The target is a YqcC-like domain-containing protein from Photobacterium: MDRARHCHQLLEKLATVLQENGYWETKSPSVEALSSSQPFAIDTLRCEQWLQWVFIPKLSHLIAMNMALPAAFEISPYVEEAMKEAKGLVAILAVTRELDQLFKSK

We start from this nanobody, with both chains numbered sequentially: QVQLVESGGALVQPGGSLRLSCAASGFTSHLVNASWYRQAPGKEREWVAAIRIFFGTTSYEDSVKGRFTISRDDARNTVYLQMNSLKPEDTAVYYCARISAEIFISDIYWGQGTQVTVSS

Here is the predicted structure of the unmutated complex.
Amino acid sequence: MDRARHCHQLLEKLATVLQENGYWETKSPSVEALSSSQPFAIDTLRCEQWLQWVFIPKLSHLIAMNMALPAAFEISPYVEEAMKEAKGLVAILAVTRELDQLFKSK
Amino acid sequence: QVQLVESGGALVQPGGSLRLSCAASGFTSHLVNASWYRQAPGKEREWVAAIRIFFGTTSYEDSVKGRFTISRDDARNTVYLQMNSLKPEDTAVYYCARISAEIFISDIYWGQGTQVTVSS
């Protein structure tokens, strides 16, 4: 399975896990919040919002447009600490760790 | 060289108080979260408290709520754990953890630990 196809499957799984655990919002954050220049939008978004409104849409768009995906990322350390005590963290981390592994740098 | 240094651990009597410090140095990336963990002898390391740096939002494990307070001094790049009404079950090595972050990349860093002993 190529990396883009595998990434798409994992993003669908991540969206499903977020929905199943009650994190999926129907009303978008403001344009200003989504335009944060900080890593993980840490000044404007909760981690689960960043996943739903920034991470998933950005990668899904790149895949849909057949554009280059990031060479590497590793988001699970942030997700684990930001969502400590959160409902469904184990299931969320299972998916983000697969994503990190798929995009392991060097 | 990145470094996290905990201090303030001591031997105290039940009901006593301690303030732990965790000083960060050498980091070039954003430090976006700070946490305290503890490990009692023969047990796994457990989460105690966290603070989100930009929001200032704090969270606590149930057994320490109302007794422990996490705080920060951004000017000194230091995080604190104020521990009041200490109990023998609070005896552990306390570890500071920090998340450094760049776009799409994050890492966790740990301090060396500081021993807190609560006994009569």
């Amino acid at each position: 399975m190529d990396r883009a196809r595998h990434c798409h499957q994992l993003l669908e799984k991540l969206a499903t896990v977020l929905q199943e655990n009650g994190y999926w919002e129907t009303k978008s954050p403001s344009v200003e919040a989504l335009s944060s220049s900080q890593p993980f939008a840490i000044d404007t978004l909760r981690c689960e919002q960043w996943l739903q409104w920034v991470f998933i849409p950005k990668l899904s768009h790149l895949i849909a447009m057949n554009m280059a995906l990031p060479a590497a990322f590793e988001i699970s350390p942030y997700v684990e600490e930001a969502m400590k005590e959160a409902k469904g963290l184990v299931a969320i981390l299972a998916v983000t760790r697969e994503l990190d592994q798929l995009f392991k740098s060097k | 060289q990145v470094q996290l240094v905990e201090s303030g651990g001591a031997l105290v009597q039940p009901g006593g108080s301690l303030r732990l410090s965790c000083a960060a140095s050498g980091f070039t990336s954003h430090l976006v979260n700070a946490s305290w963990y503890r490990q009692a002898p023969g047990k796994e390391r457990e989460w105690v408290a966290a603070i989100r740096i930009f929001f200032g939002t704090t969270s606590y494990e149930d057994s320490v709520k109302g007794r422990f307070t996490i705080s920060r001094d951004d000017a000194r790049n230091t995080v604190y754990l104020q521990m009041n009404s200490l109990k023998p079950e609070d005896t552990a090595v306390y570890y500071c953890a920090r998340i450094s972050a760049e776009i799409f990349i994050s890492d966790i860093y740990w301090g060396q630990g500081t021993q807190v002993t609560v006994s009569s």

Every structure and binding outcome here is computed, with no measured affinity behind it.

## Design 1: Ile99Phe

We begin in the binder's CDR3, where Ile99 rests against the target's Pro77 and Glu81. With phenylalanine there, the design is predicted to bind far more weakly than the starting sequence, our baseline. No reliable pose emerges, perhaps because the ring is too bulky.

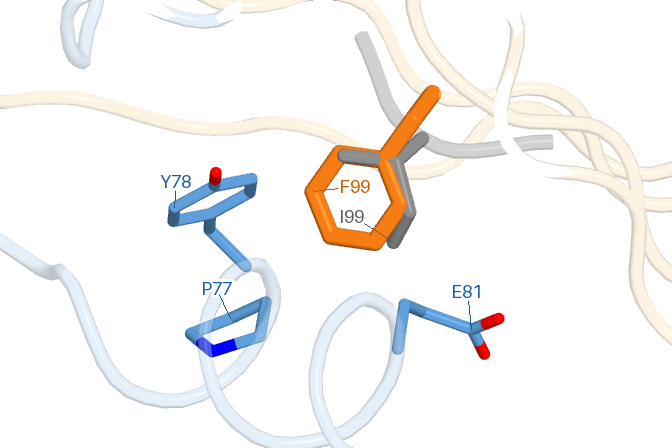
Ile99Phe beside Pro77, Tyr78 and Glu81, with the old side chain gray, the new one orange and target residues blue. Each close-up shows one of several predicted models, with close polar atoms joined by dashes; only those that persist from model to model count as bonds in the text.

## Design 2: Phe54Tyr

In CDR2, Phe54 lies against the target's Asp43. Tyrosine leaves predicted binding about the same, so the baseline stands. The contact persists, and the added hydroxyl seems to contribute little.

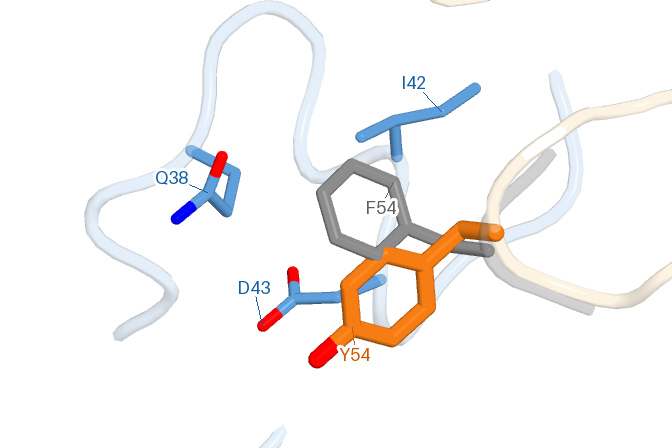
Phe54Tyr with target residues Gln38, Ile42 and Asp43.

## Design 3: Glu102Asn

Glu102, in CDR3, only grazes the target's Pro39 and Phe40. Asparagine is predicted to impair binding, and we keep glutamate. The variant cannot be placed with confidence, a result those faint contacts don't explain.

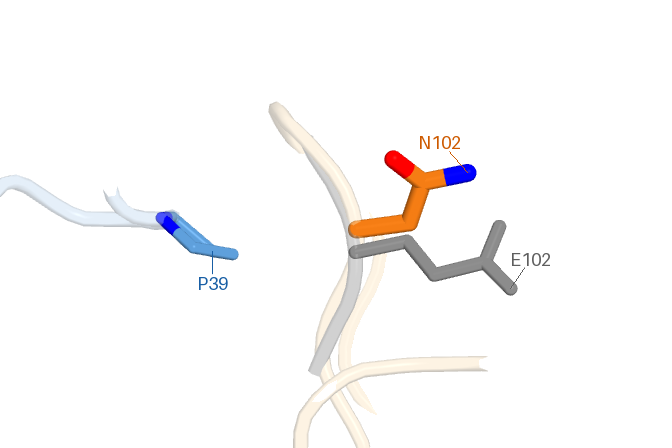
Glu102Asn near the target's Pro39.

## Design 4: Phe55Leu

The binder's Phe55, in CDR2, touches the target's Asp43 and Thr44. Swap in leucine and the modelled interface improves, giving us a new baseline.

Leucine keeps only the Asp43 contact, but the binder's Arg52 gains a hydrogen bond to the backbone of target Leu45, and binder Phe54 reaches target Gln38. A smaller side chain may let its neighbours settle closer.

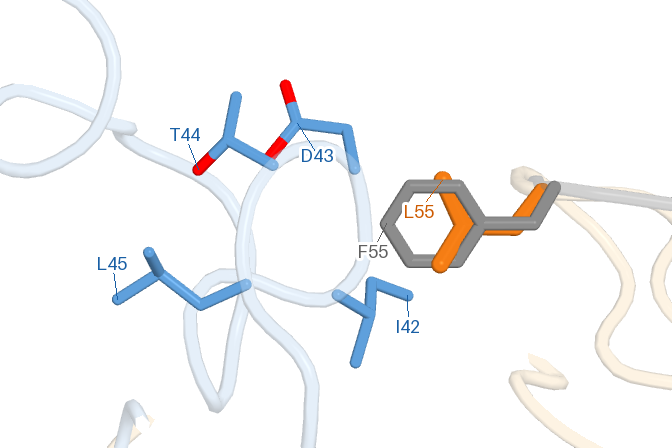
Phe55Leu with target residues Ile42, Asp43, Thr44 and Leu45.

## Design 5: Phe104Met

Now consider Phe104 in CDR3. Its ring sits among the target's Trp50, Phe55, Lys58 and Pro70, while its backbone hydrogen bonds to that of Glu74. Methionine is about as likely to bind, by the model, and is not adopted.

It keeps the backbone bond and touches target Phe55 and Phe73, though binder Arg52 loses its bond to Leu45. A flexible hydrophobic chain is apparently an adequate substitute.

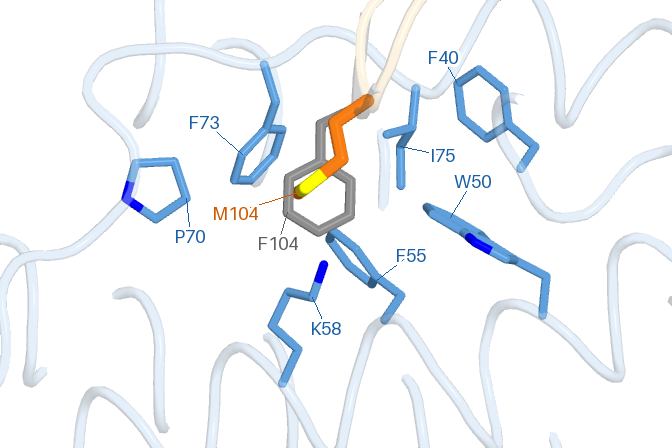
Phe104Met among target residues including Trp50, Phe55, Lys58, Pro70 and Phe73.

## Design 6: Ile103Leu

Next door, Ile103 just brushes the target's Pro39. Changing it to leucine makes no clear difference to predicted binding, so isoleucine stays. Leucine only skims Pro39 and Phe40, suggesting that neither side chain does much at the interface.

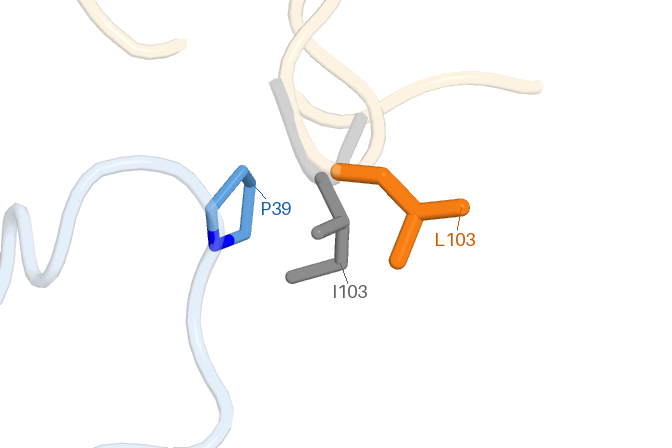
Ile103Leu beside the target's Pro39.

## Design 7: Asn33Gln

In CDR1, Asn33 lies just within reach of the target's Glu81 and Ala82. Lengthen it to glutamine and the modelled interface deteriorates sharply, so we keep the baseline. There is no dependable pose to inspect; possibly the longer chain pushes a polar amide where it finds no partner.

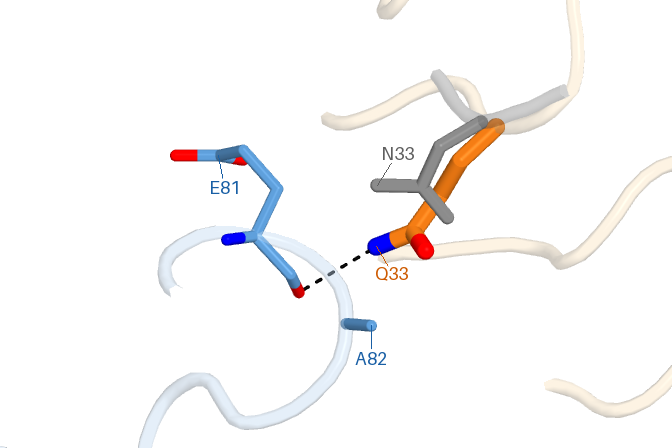
Asn33Gln with target residues Glu81 and Ala82.

## Design 8: Ile99Leu

We return to Ile99, which in this baseline contacts the target's Pro77, Tyr78 and Glu81. Leucine makes the nanobody far less likely to bind, by the model, and is set aside. Its pose is uncertain. Since leucine matches isoleucine in size and phenylalanine also fares poorly, the fit probably depends on isoleucine's shape, branched close to the backbone.

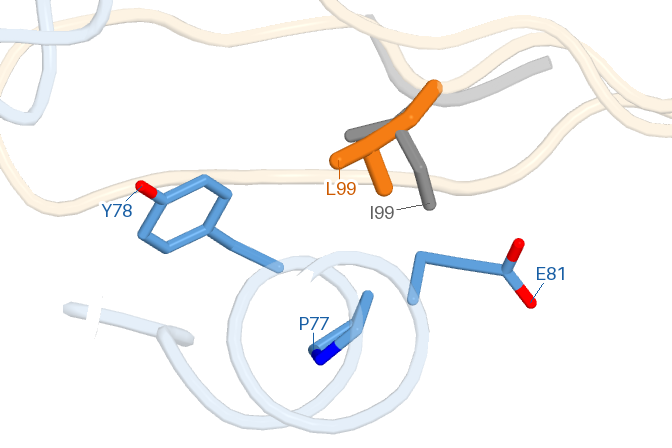
Ile99Leu against the target's Pro77, Tyr78 and Glu81.

## Design 9: Ile103Phe

Here a ring replaces Ile103, with its glancing contact to target Pro39. Predicted binding is essentially unchanged, and the baseline holds. Phenylalanine scarcely reaches Pro39 and Phe40, while binder Phe104 loses touch with target Lys58. Extra bulk seems to buy nothing.

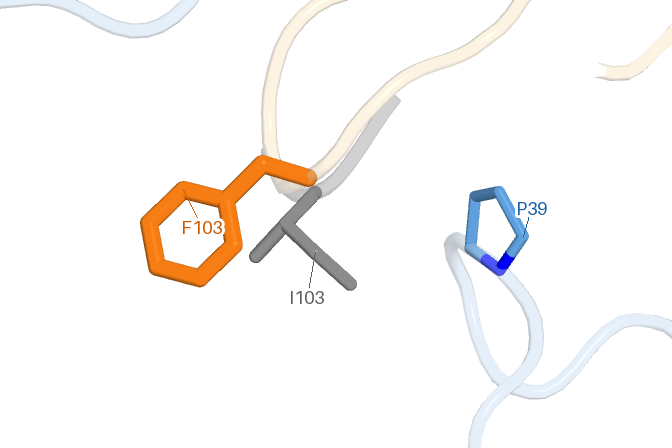
Ile103Phe near the target's Pro39.

## Design 10: Arg52Tyr

Arg52, in CDR2, hydrogen bonds to the target's Tyr78 and the backbone of Leu45. The tyrosine variant is predicted to bind much more weakly, so arginine remains. No convincing pose is found. A rigid ring with one hydroxyl presumably cannot reproduce arginine's reach and multiple donors.

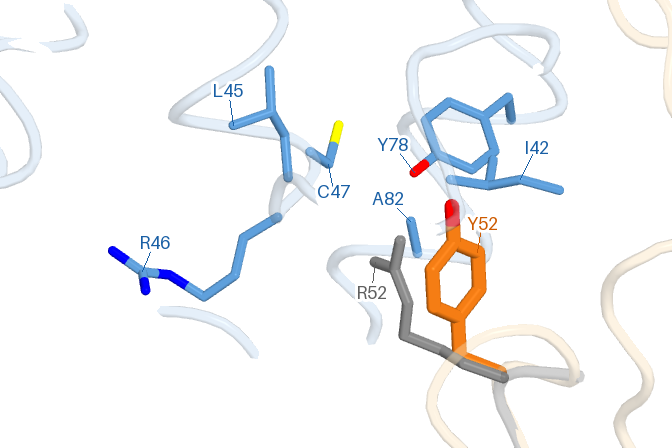
Arg52Tyr laid onto the baseline's pose, with target residues including Ile42, Leu45 and Tyr78.

## Design 11: Phe104Trp

Back to Phe104, nestled against the target's Trp50, Phe55, Lys58 and Pro70. With tryptophan, the design is predicted to bind more tightly and becomes the baseline.

The indole keeps those contacts and the backbone bond to Glu74, and adds target Leu59 and Phe73. It likely fills this largely hydrophobic pocket more completely than phenylalanine or methionine.

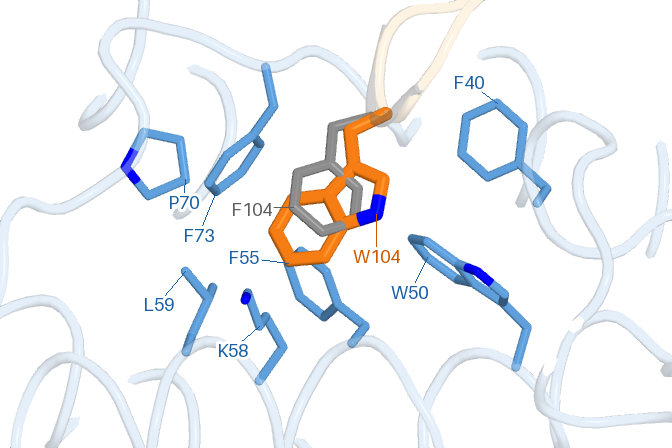
Phe104Trp among the target's Phe40, Trp50, Phe55, Lys58, Leu59, Pro70 and Phe73.

## Design 12: Asn33Tyr

Asn33 now has only a faint contact with target Glu81. Tyrosine is predicted to improve binding, and we carry it forward.

Its ring lies against the target's Ile42, Tyr78, Glu81 and Ala82. That broad surface, which glutamine lacks, seems to outweigh the losses elsewhere: binder His30 gives up a hydrogen bond to target Gln38, and binder Val32 and Ile99 lose contact with Tyr78 and Pro77, respectively.

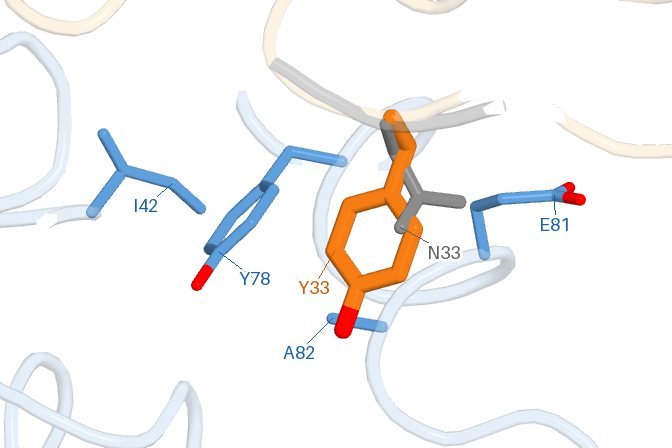
Asn33Tyr with target residues Ile42, Tyr78, Glu81 and Ala82.

## Design 13: Ser106Val

Ser106, in CDR3, tucks against the target's Phe40 and Tyr78. Its backbone pairs with that of Glu74, and its hydroxyl bonds to the backbones of Glu74 and Tyr78. Valine is predicted to impair binding severely, so we retain serine. The model settles on no trustworthy pose, plausibly because valine removes the hydroxyl and crowds a tight space.

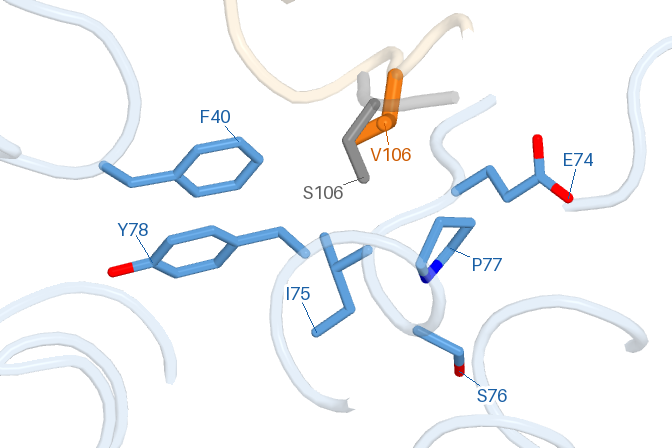
Ser106Val beside the target's Phe40 and Glu74 through Tyr78.

## Design 14: His30Leu

His30, in CDR1, leans on the target's Pro39. By the model, leucine makes the design more likely to bind, and it joins the baseline.

The Pro39 contact remains, while binder Ile53 and Ile105 gain contacts with target Ile42 and Phe73, respectively. Leucine may suit proline's nonpolar ring better, although the benefit could be indirect.

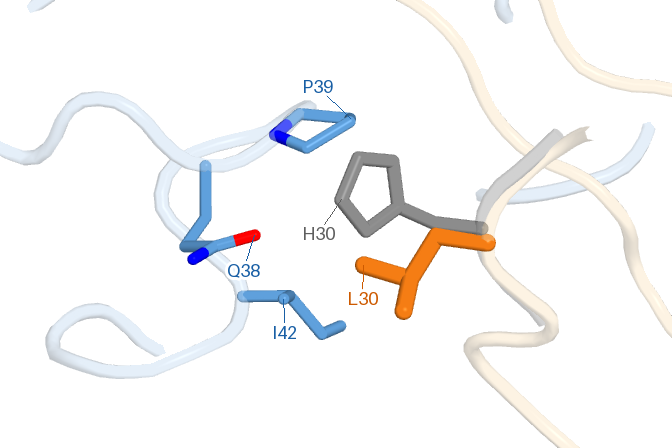
His30Leu with target residues Gln38, Pro39 and Ile42.

## Design 15: Ile103Gly

This mutation removes the side chain of Ile103, which now skims the target's Ser37, Gln38 and Pro39. The modelled interface improves, so glycine is carried forward.

Glycine hardly touches Pro39 and Phe40, and binder Trp104 loses target Pro70, so contacts don't account for the gain. With leucine and phenylalanine both neutral here, glycine's backbone freedom is one possible explanation.

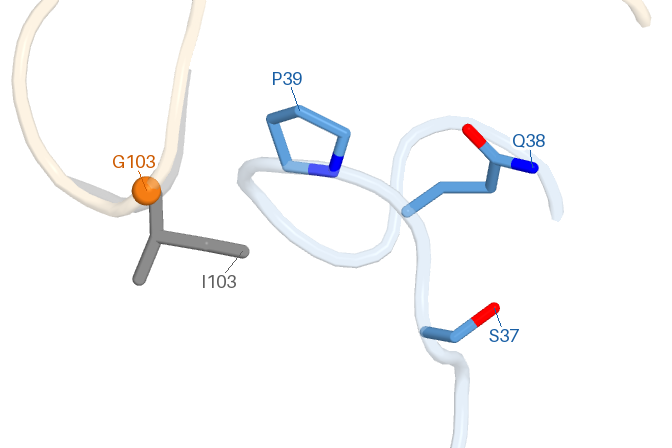
Ile103Gly near the target's Ser37, Gln38 and Pro39.

## Design 16: Ile105Val

Ile105, in CDR3, rests on the target's Phe73. Trimming it to valine leaves predicted binding about level, and we keep isoleucine. Valine merely brushes target Phe40, Phe73 and Glu74, suggesting that close packing here is dispensable.

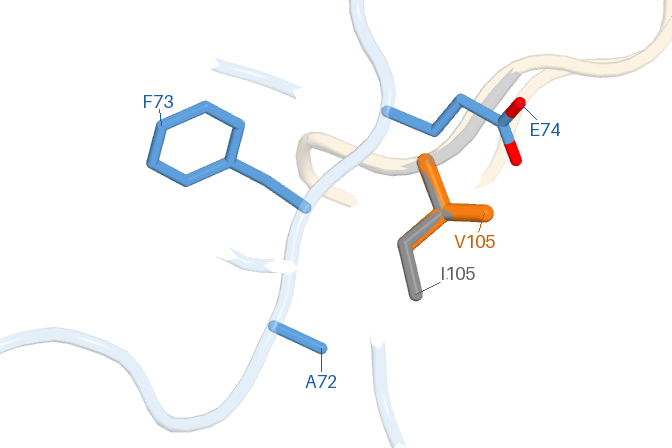
Ile105Val with target residues Ala72, Phe73 and Glu74.

## Design 17: Phe54Met

The binder's Phe54 now spans the target's Gln38, Ile42 and Asp43. Methionine is predicted to bind about as tightly, and the baseline is unchanged. It covers the same residues; binder Leu55 regains Asp43 while binder Ile53 loses Ile42. An aromatic ring seems optional here.

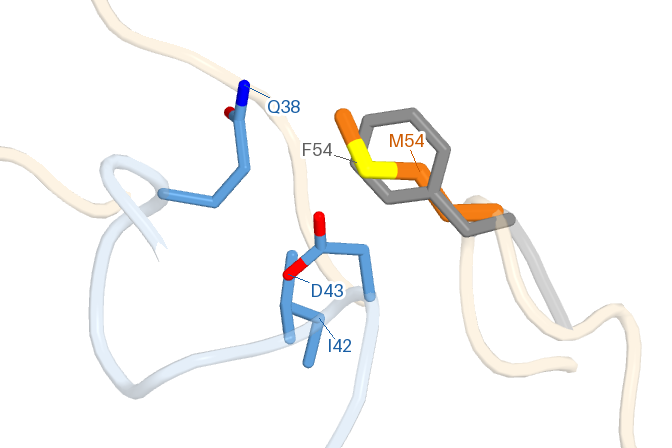
Phe54Met against the target's Gln38, Ile42 and Asp43.

## Design 18: Ala101Pro

Ala101, in CDR3, sits against the target's Pro39 and Phe40. With proline, the modelled interface deteriorates greatly, so alanine stays.

Proline keeps both contacts. Binder Tyr33 and Ile108 gain target Ile42 and Glu81, respectively, and binder Asp62 is no longer close to the like-charged target Glu85. But binder Leu30 loses Pro39, and binder Arg52 loses its hydrogen bond to Tyr78. Proline's constrained backbone may distort the loop and shift the whole fit.

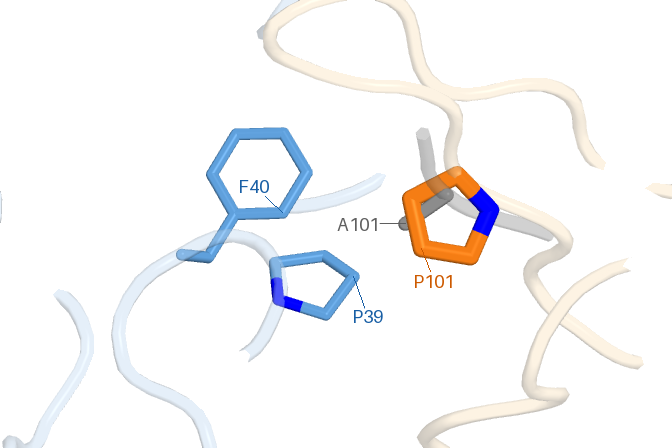
Ala101Pro beside the target's Pro39 and Phe40.

## What the predictions favor

Our best is design 15, carrying His30Leu+Asn33Tyr+Phe55Leu+Ile103Gly+Phe104Trp and predicted to bind far more tightly than the start.

Here is its sequence: QVQLVESGGALVQPGGSLRLSCAASGFTSLLVYASWYRQAPGKEREWVAAIRIFLGTTSYEDSVKGRFTISRDDARNTVYLQMNSLKPEDTAVYYCARISAEGWISDIYWGQGTQVTVSS

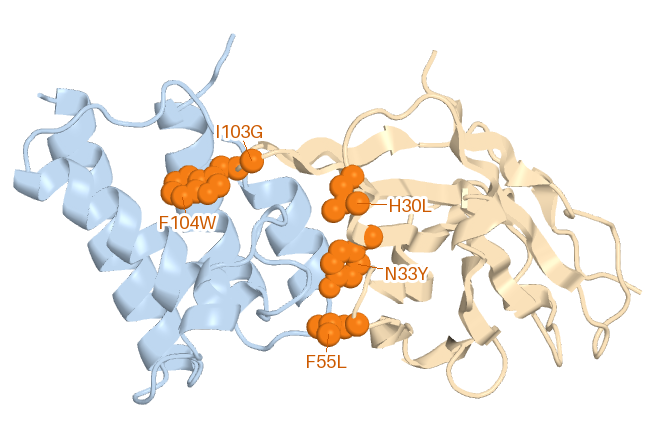
The final complex, with the target pale blue, the binder pale orange and side chains that differ from the start as orange spheres.

So what does this target want? The predictions favor large aromatics at two binder positions: tryptophan at 104, in the pocket around target Trp50, Phe55 and Phe73, and tyrosine at 33, against the helix bearing Tyr78 and Glu81. They also favor the hydrogen bonds of Arg52 and Ser106, isoleucine's shape at 99 and alanine at 101. The binder's Ser35, Tyr37 and Trp47 engage the target's Glu81, Lys84 and Glu85 patch, though no mutation tests them.

Around that core, the model prefers leucine at 30 and 55, glycine at 103 and glutamate over asparagine at 102, while 54 and 105 tolerate similar hydrophobic residues. It argues against leucine or phenylalanine at 99, glutamine at 33, tyrosine at 52, proline at 101 and valine at 106.